# Refining a nanobody against a bacterial RelE/ParE family toxin

The starting design is a 121-residue nanobody directed at a RelE/ParE family toxin from a bacterial type II toxin-antitoxin system. All structures and outcomes here are computed rather than measured, so the predicted effects on binding may be mistaken.

Target: MKYQVILSKAIRRHLNRLPGNVRNIARQQIISLSEQPRPGNAKELEGHPEHYRMWIMGKFRLVWYISEDEQSVDILYVGPKSPELYAYLGLSRTESDSR

Starting nanobody: DVQLQESGGGSVQAGGSLTLSCTASGLNIRIHPLGWYRQAPGKERELIATITSRGTANYKDSVQGRFIITRDNTGDNTKSTVTLQMNRLKPEDTAVYYCNTLLLALLGGTWGQGTRVTVSS

Co-folded model of the target and the binder:
């Protein structure tokens, strides 16, 4: 089963500005989401059904949304973690790793 | 390809009310957590209200109890709106007001023109 990955121009621009090793890993993970939108290292965000995140090299986060009706994966964020990001996603004070 | 459009600003006397509206194109606004920001003259843009995709609101202390953020996700995503009801306005609320998705705002770069609110004493 294959999902259409949706990257807005804004997200593509920020992806391209990431440090090279982070950017390469993020691109590989995004491509893989078309085949497996819920990989084992992904976590669904509390309070945000069908929203998922993964860690990229500890300090970066990839955030996406899955639509089963449209068979699509929307990339919503690729960038550093921050207190503001966690507040918006309901992860405040839980920045620690969760597998 | 993402464009944000704010409306509803204007001039009111202290104690008055205004309702701001936000629309966006180039993204599915219904799945995005959204926020209202404001920038007063000589100050940096500040986040004052947020609303999750499920409708849970949070506010900066300076507007808590006076401002109400809501979203209407009914209909298709081109008709989805986010509003900011501003009550008991004060002269210090004078600013240009902006909406954005919280995640795009963290990345920087994509902002609308804003809508000006002027509160006279």
């Amino acid at each position: 089963m294959k999902y259409q990955v949706i990257l807005s121009k804004a997200i593509r621009r920020h992806l391209n500005r990431l440090p090279g090793n982070v950017r390469n890993i993020a691109r590989q993970q995004i491509i893989s989401l078309s085949e497996q939108p819920r990989p084992g290292n992904a976590k669904e965000l509390e309070g945000h059904p069908e929203h998922y995140r993964m860690w990229i090299m500890g300090k970066f986060r990839l955030v996406w949304y899955i639509s089963e009706d449209e068979q699509s994966v929307d990339i919503l964020y690729v960038g550093p973690k921050s207190p503001e990001l966690y507040a918006y996603l309901g992860l405040s004070r839980t920045e620690s790793d969760s597998r | 390809d993402v464009q944000l459009q704010e409306s509803g600003g204007g001039s009111v006397q202290a104690g008055g009310s205004l309702t701001l509206s936000c629309t966006a194109s180039g993204l599915n606004i219904r799945i995005h957590p959204l926020g209202w920001y404001r920038q007063a003259p000589g100050k940096e843009r500040e986040l004052i209200a947020t609303i999750t995709s499920r409708g849970t609101a949070n506010y900066k202390d300076s507007v808590q109890g006076r401002f109400i953020i809501t979203r209407d996700n009914t209909g298709d995503n081109t008709k989805s709106t986010v509003t900011l009801q501003m009550n008991r306005l004060k002269p210090e609320d004078t600013a240009v007001y902006y909406c954005n998705t919280l995640l795009l705002a963290l990345l920087g770069g994509t902002w609308g023109q804003g809508t000006r609110v002027t509160v006279s004493s």

Residues are numbered sequentially along each chain, without an antibody numbering scheme. In CDR1, Ile31 makes a backbone hydrogen bond to the target's His51 and lies against its Tyr65 and Asp74, while His32 meets target Leu76. In CDR2, Thr52 and Arg54 rest on the target loop holding His48 and Pro49. The CDR3 leucines 102, 103, 106 and 107 spread over the target's strand residues Leu76 and Tyr77, its His14, and the stretch from Glu84 to Leu89. Framework Leu47 also touches target Tyr88.

Each design below makes one mutation in the current lead, initially this nanobody, and is compared with it.

## 1. Leu106 to Glu

The calculation disfavors Leu106 to Glu. The leucine sits among the target's Tyr77, Glu84, Leu85 and Tyr88, whereas the mutant yields no reliable pose. A carboxylate is probably a poor match for this largely nonpolar patch, which already has an acid at its edge.

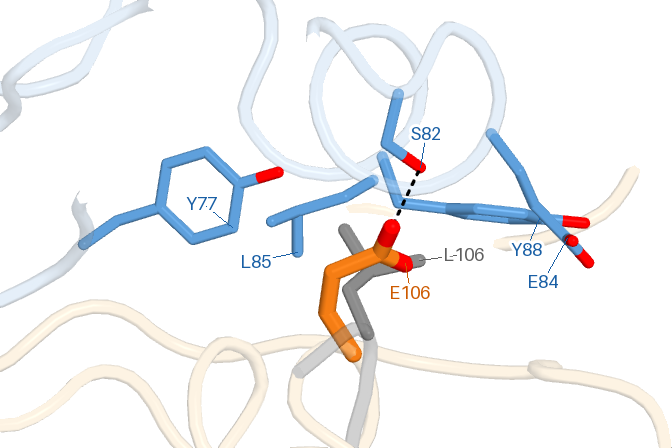
Binder Leu106 (gray, old) to Glu (orange, new), with target residues in blue, including Tyr77, Glu84, Leu85 and Tyr88. Only one of the repeated predictions is pictured each time, with dashes for its possible hydrogen bonds; only those that persist from model to model count as bonds in the text.

## 2. Leu106 to Asp

Leu106 to Asp is also disfavored, and again the complex cannot be placed with confidence. Aspartate branches like leucine, but it is charged and costly to take out of water, which may explain why it cannot stand in against target Tyr77 and Leu85.

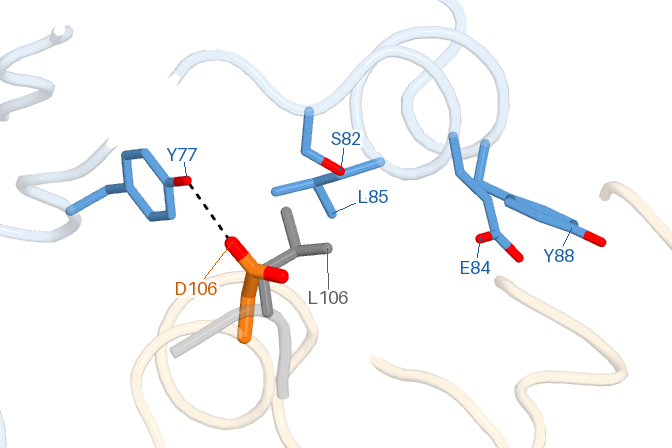
Leu106 to Asp, with target Tyr77, Glu84, Leu85 and Tyr88.

## 3. Arg54 to Thr

Arg54 to Thr is favored by the calculation and becomes the current lead. Arginine lay against target Pro49, while threonine only grazes Gly47 and Pro49. Binder Leu104 gains contact with target Ile11, and binder Thr52 eases off target His48. Removing a long, flexible side chain may let the nanobody settle differently, though the local contacts do not explain the gain.

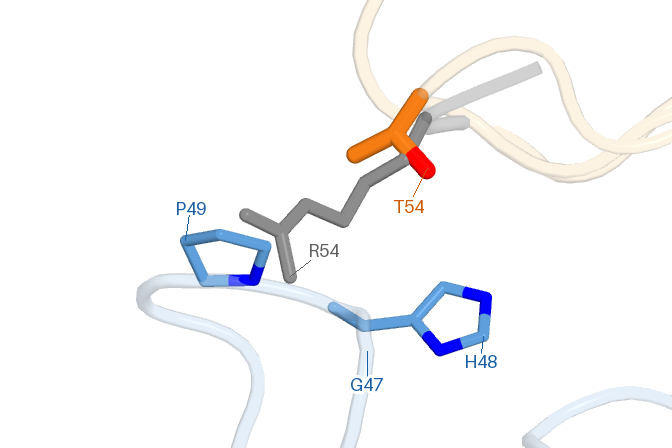
Arg54 to Thr, beside target Gly47, His48 and Pro49.

## 4. Leu103 to Tyr

Changing Leu103 to Tyr is disfavored. Tyrosine keeps the leucine's contacts with target Leu76, Tyr77 and Leu89 and extends to Val63 and Leu85. Binder Thr52 and Thr54 move against the target's His48 and Pro49, while Leu104 leaves target Ile11. The ring touches more surface, but perhaps at the cost of shifting its neighbors.

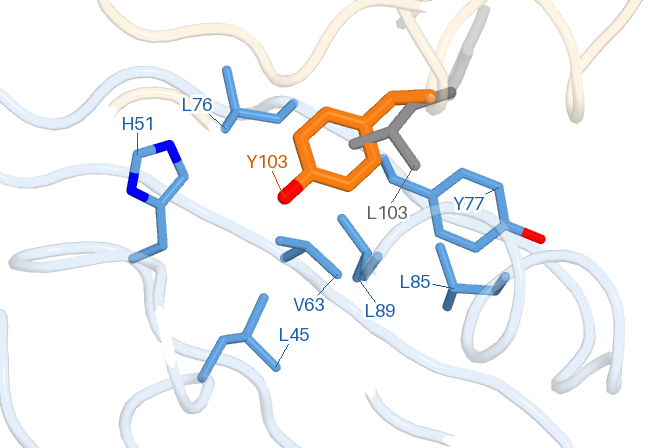
Leu103 to Tyr, among target Val63, Leu76, Tyr77, Leu85 and Leu89.

## 5. Leu102 to Met

The calculation disfavors Leu102 to Met. Both side chains lean on target Tyr88, but the contact between binder Leu104 and target Ile11 disappears. Methionine finds no new partner, and its extra flexibility may make it costlier to hold in place.

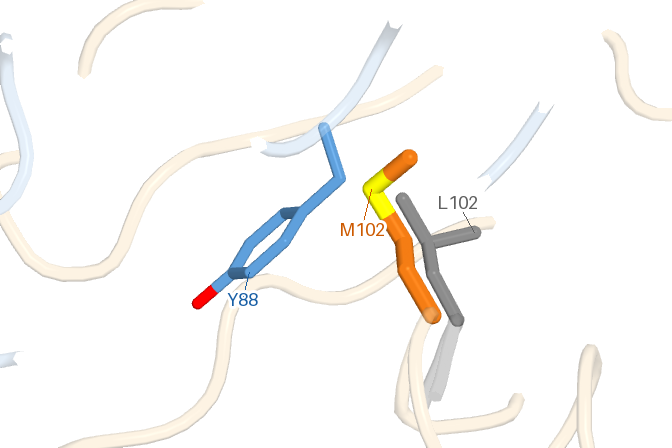
Leu102 to Met, next to target Tyr88.

## 6. Leu106 to Tyr

Leu106 to Tyr is strongly disfavored, and no dependable pose emerges. The space that leucine fills between target Tyr77, Leu85 and Tyr88 may be too tight for a rigid ring with a polar tip.

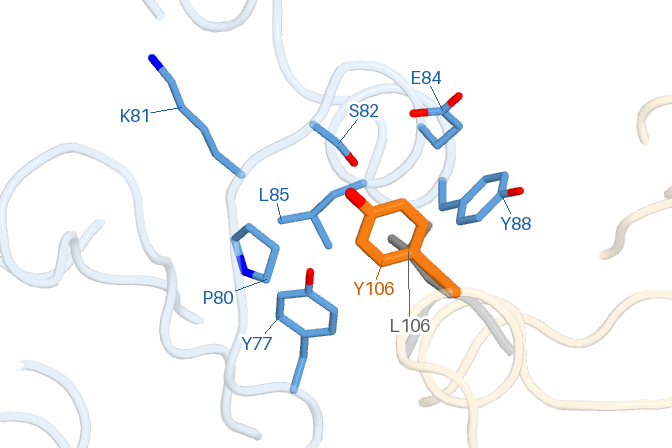
Leu106 to Tyr, laid onto the earlier design's pose, with target Tyr77, Glu84, Leu85 and Tyr88.

## 7. Thr110 to Asp

With Thr110 to Asp, the design is disfavored. This CDR3 threonine brushes target Ala10 and Arg13, and aspartate only brushes Arg13, forming no salt bridge. Binder Asp1 gains a hydrogen bond to the backbone of target Lys9, but binder His32 and Leu104 lose their packing on target Leu76 and Ile11. Those losses may outweigh any attraction between the charges.

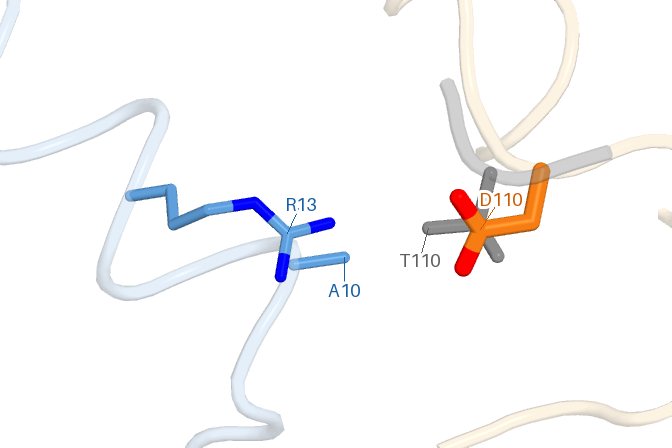
Thr110 to Asp, near target Ala10 and Arg13.

## 8. Leu106 to Phe

The calculation strongly disfavors Leu106 to Phe. The ring retains all of leucine's target partners and adds Ser82. As in design 4, binder Thr52 and Thr54 press closer to the target loop, and Leu104 lets go of target Ile11. Since phenylalanine has no hydroxyl, size or shape seems to matter here as well as polarity.

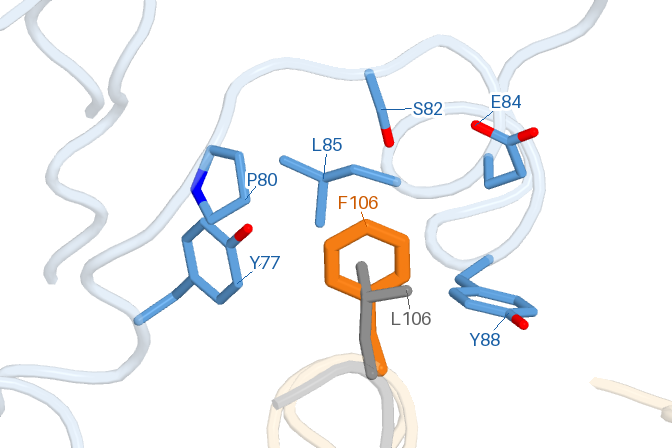
Leu106 to Phe, with target Tyr77, Ser82, Glu84, Leu85 and Tyr88.

## 9. Leu106 to Asn

Leu106 to Asn is heavily disfavored and leaves the binding pose uncertain. Asparagine is neutral and close to leucine in size, so neither charge nor bulk alone accounts for the results at this position. Together they suggest that the patch around target Tyr77 and Leu85 needs a compact, nonpolar side chain.

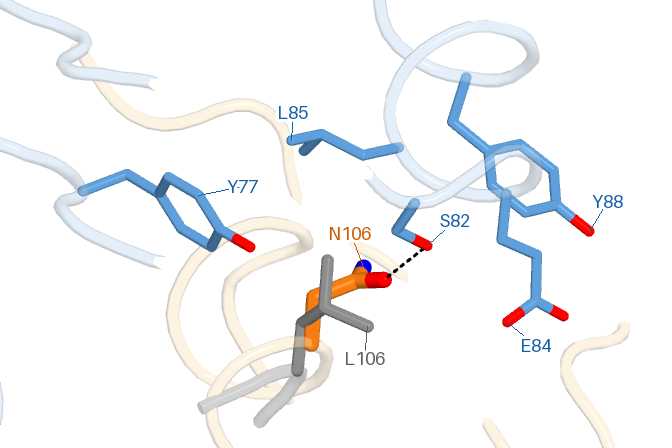
Leu106 to Asn, with target Tyr77, Glu84, Leu85 and Tyr88.

## 10. Ile31 to Leu

Ile31 to Leu is disfavored by the calculation. Leucine still meets target Tyr65 and Asp74, but loses both the backbone hydrogen bond to His51 and the contact isoleucine has with Leu76 in the current lead. Binder Leu27 now touches target Ile6, and Asn28 hydrogen-bonds to target Asp74. Moving the side-chain branch appears to reseat CDR1 less effectively.

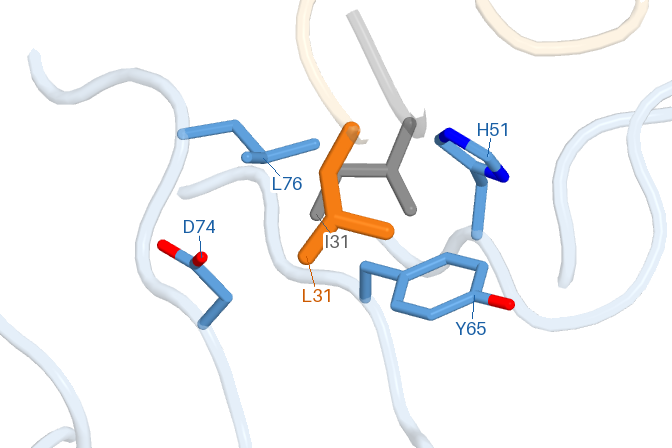
Ile31 to Leu, with target His51, Tyr65, Asp74 and Leu76.

## 11. Thr52 to Leu

The calculation comes down strongly against Thr52 to Leu. Threonine makes only glancing contact with target His48, and leucine packs against it. That contact does not explain so large a penalty, though the bigger side chain might strain CDR2.

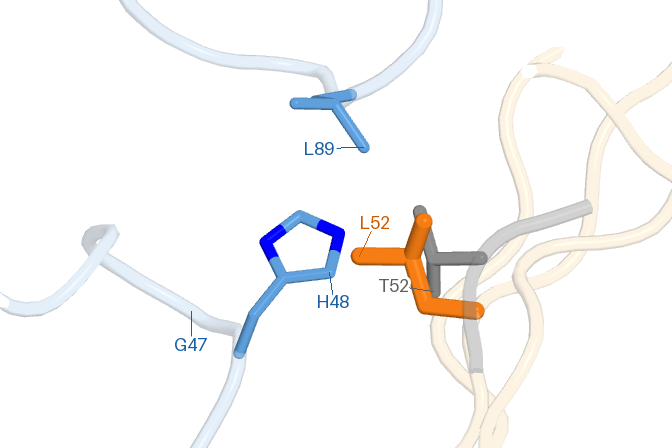
Thr52 to Leu, near target Gly47, His48 and Leu89.

## 12. His32 to Ile

His32 to Ile is strongly disfavored. Histidine rests on target Leu76, while the mutant has no trustworthy pose. Although isoleucine is a natural partner for leucine, the flat, polar ring may fit this space or support CDR1 in a way that a branched chain cannot.

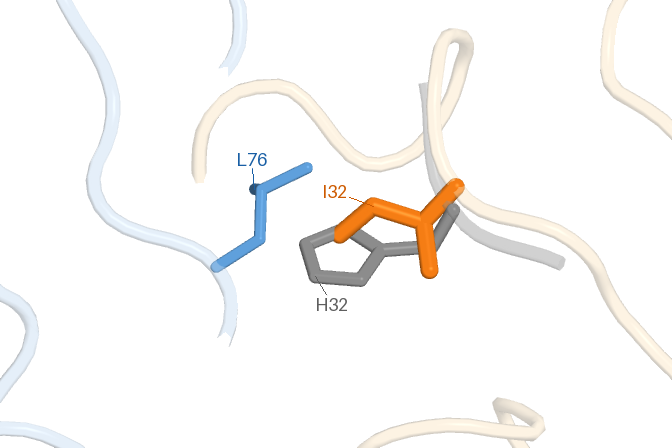
His32 to Ile, beside target Leu76.

## 13. Leu107 to Tyr

Replacing Leu107 with Tyr is disfavored. Tyrosine keeps the packing on target His14 and Tyr77 and hydrogen-bonds to the backbone of Val78, but the bond from the binder's backbone to His14 is lost. Binder Thr52 regains target His48, while Leu104 loses target Ile11. The new hydrogen bond apparently does not repay what is given up.

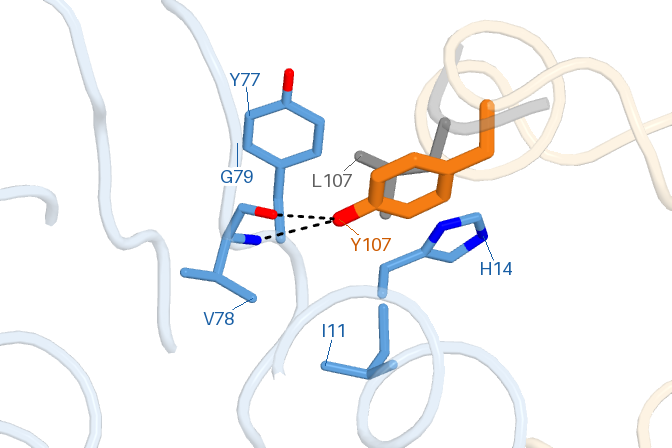
Leu107 to Tyr, with target His14, Tyr77 and Val78.

## 14. Ser53 to Val

The calculation favors Ser53 to Val, which joins Thr54 in the current lead. Serine hardly reaches target His48 and His51, whereas valine packs against both, with no contacts changing elsewhere. Its methyl groups plausibly fill a small gap beside the histidine rings.

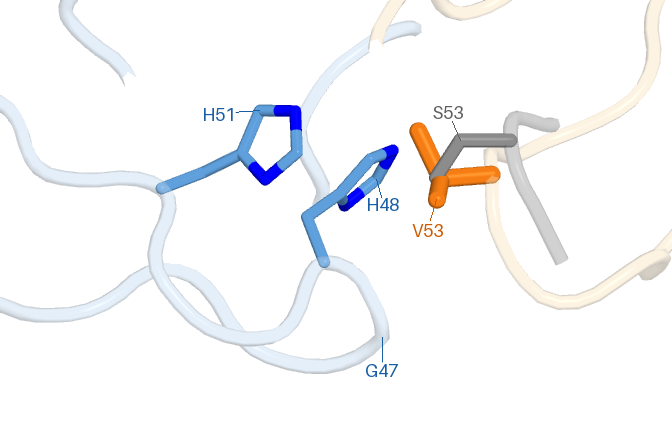
Ser53 to Val, with target Gly47, His48 and His51.

## 15. Leu103 to Tyr

Leu103 to Tyr, now alongside Val53, is again disfavored. The ring keeps target Leu76 and Tyr77 and adds Val63 and Leu85, but gives up Leu89. Binder Pro33, Thr50 and Leu106 pick up target Leu89, Tyr88 and Ser82, respectively, while Leu102 and Leu106 both lose target Tyr88. In both backgrounds, the larger residue seems to disturb the surrounding fit.

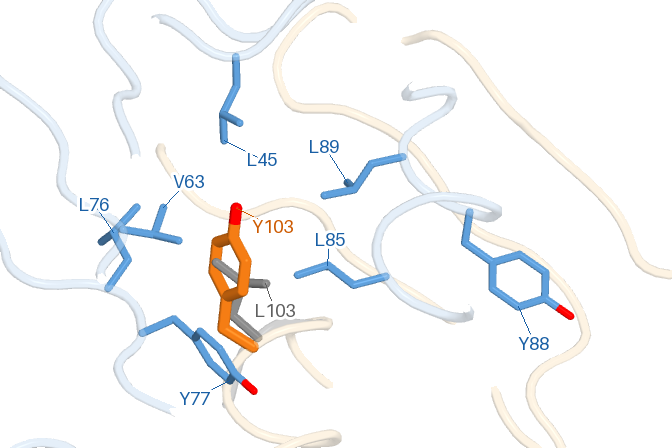
Leu103 to Tyr, among target Val63, Leu76, Tyr77, Leu85, Tyr88 and Leu89.

## 16. Thr110 to Gln

Thr110 to Gln is neither favored nor disfavored, so threonine stays. Both residues merely skim target Arg13. This peripheral position seems to tolerate a neutral polar substitute better than the acid of design 7.

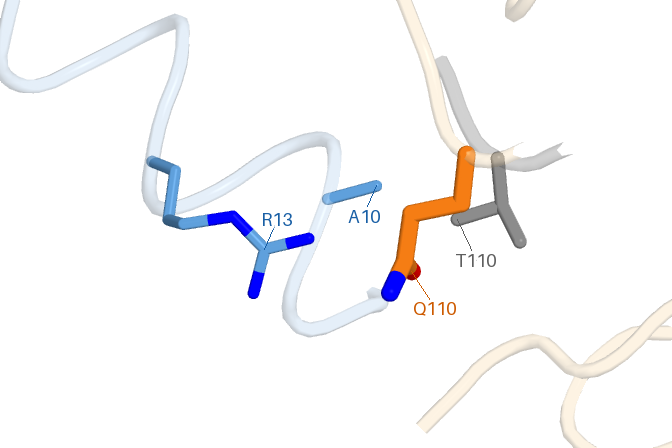
Thr110 to Gln, near target Ala10 and Arg13.

## 17. Ile31 to Arg

The calculation disfavors Ile31 to Arg. Arginine preserves the backbone hydrogen bond to target His51 and the packing on Tyr65 and Asp74, and adds salt bridges with Glu70 and Asp74. Like leucine in design 10, however, it loses target Leu76. That nonpolar contact may be worth more than ion pairs that compete with water.

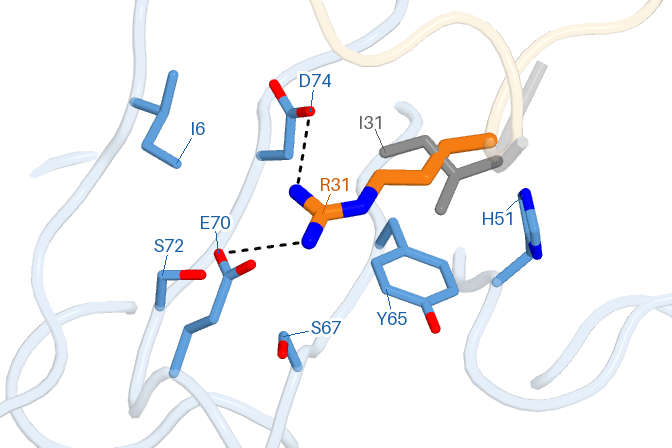
Ile31 to Arg, with target His51, Tyr65, Glu70 and Asp74.

## 18. Pro33 to Asp

Pro33 to Asp is favored and enters the current lead. Proline sits loosely near target His48, Tyr88 and Leu89, while aspartate packs against His48 and hydrogen-bonds to it. Farther away, binder Asp1 forms a salt bridge with target Arg13, and the Gly108 backbone bonds to target His14. The carboxylate likely suits a histidine that can donate a hydrogen bond, though the distant contacts may also contribute.

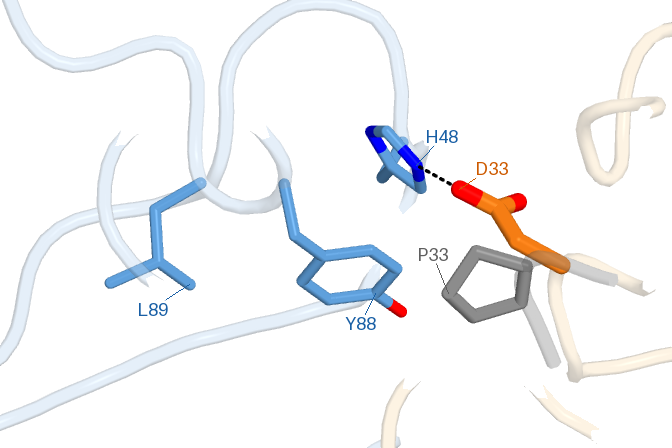
Pro33 to Asp, with target His48, Tyr88 and Leu89.

## 19. Gly108 to Arg

The calculation is indifferent to Gly108 to Arg, and glycine is kept. Its backbone hydrogen bond to target His14 gives way to a faint touch from arginine. The unchanged outcome suggests that this bond is not essential.

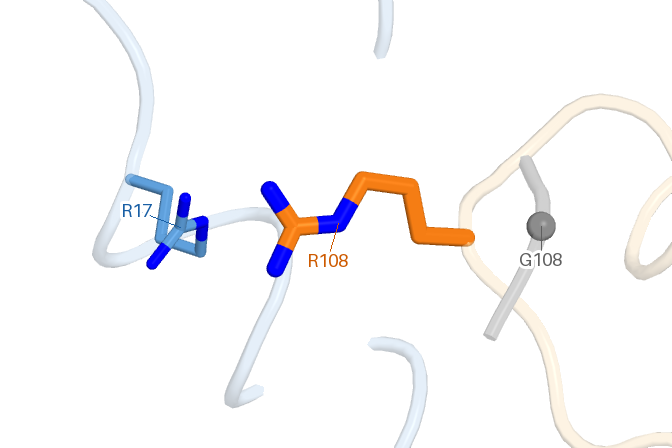
Gly108 to Arg, near target Arg17.

## The final design

Design 18 is the best overall, carrying Arg54 to Thr, Ser53 to Val and Pro33 to Asp. The calculation strongly favors it over the start and places its interface with confidence.

Final nanobody: DVQLQESGGGSVQAGGSLTLSCTASGLNIRIHDLGWYRQAPGKERELIATITVTGTANYKDSVQGRFIITRDNTGDNTKSTVTLQMNRLKPEDTAVYYCNTLLLALLGGTWGQGTRVTVSS

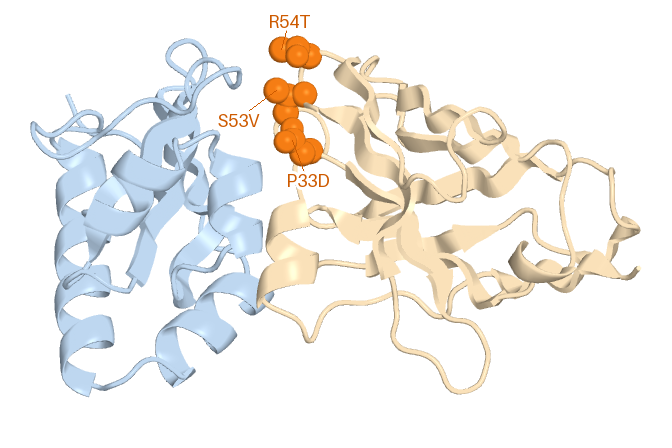
The final complex, with the target pale blue, the binder pale orange and the side chains that differ from the start as orange spheres.

## What this target wants from a binder

The predictions favor medium-sized aliphatic side chains in CDR3. Leu103, Leu106 and Leu107 surround target Tyr77, with Leu102 on target Tyr88. Position 106 is especially demanding: acids, an amide and aromatic rings all fare worse than leucine. In CDR1, they favor Ile31, which combines a backbone bond to target His51 with packing on Tyr65, Asp74 and Leu76, and His32, which also rests on Leu76.

Around the target's His48 and His51, the predictions favor small, well-matched residues: Asp33 for a hydrogen bond, Val53 for packing, and threonine at 52 and 54. Positions 108 and 110 allow some variation. The changes to avoid are tyrosine at 103 or 107, methionine at 102, leucine at 52, isoleucine at 32, aspartate at 110, and replacements at 31 that give up target Leu76, even when they bring new contacts.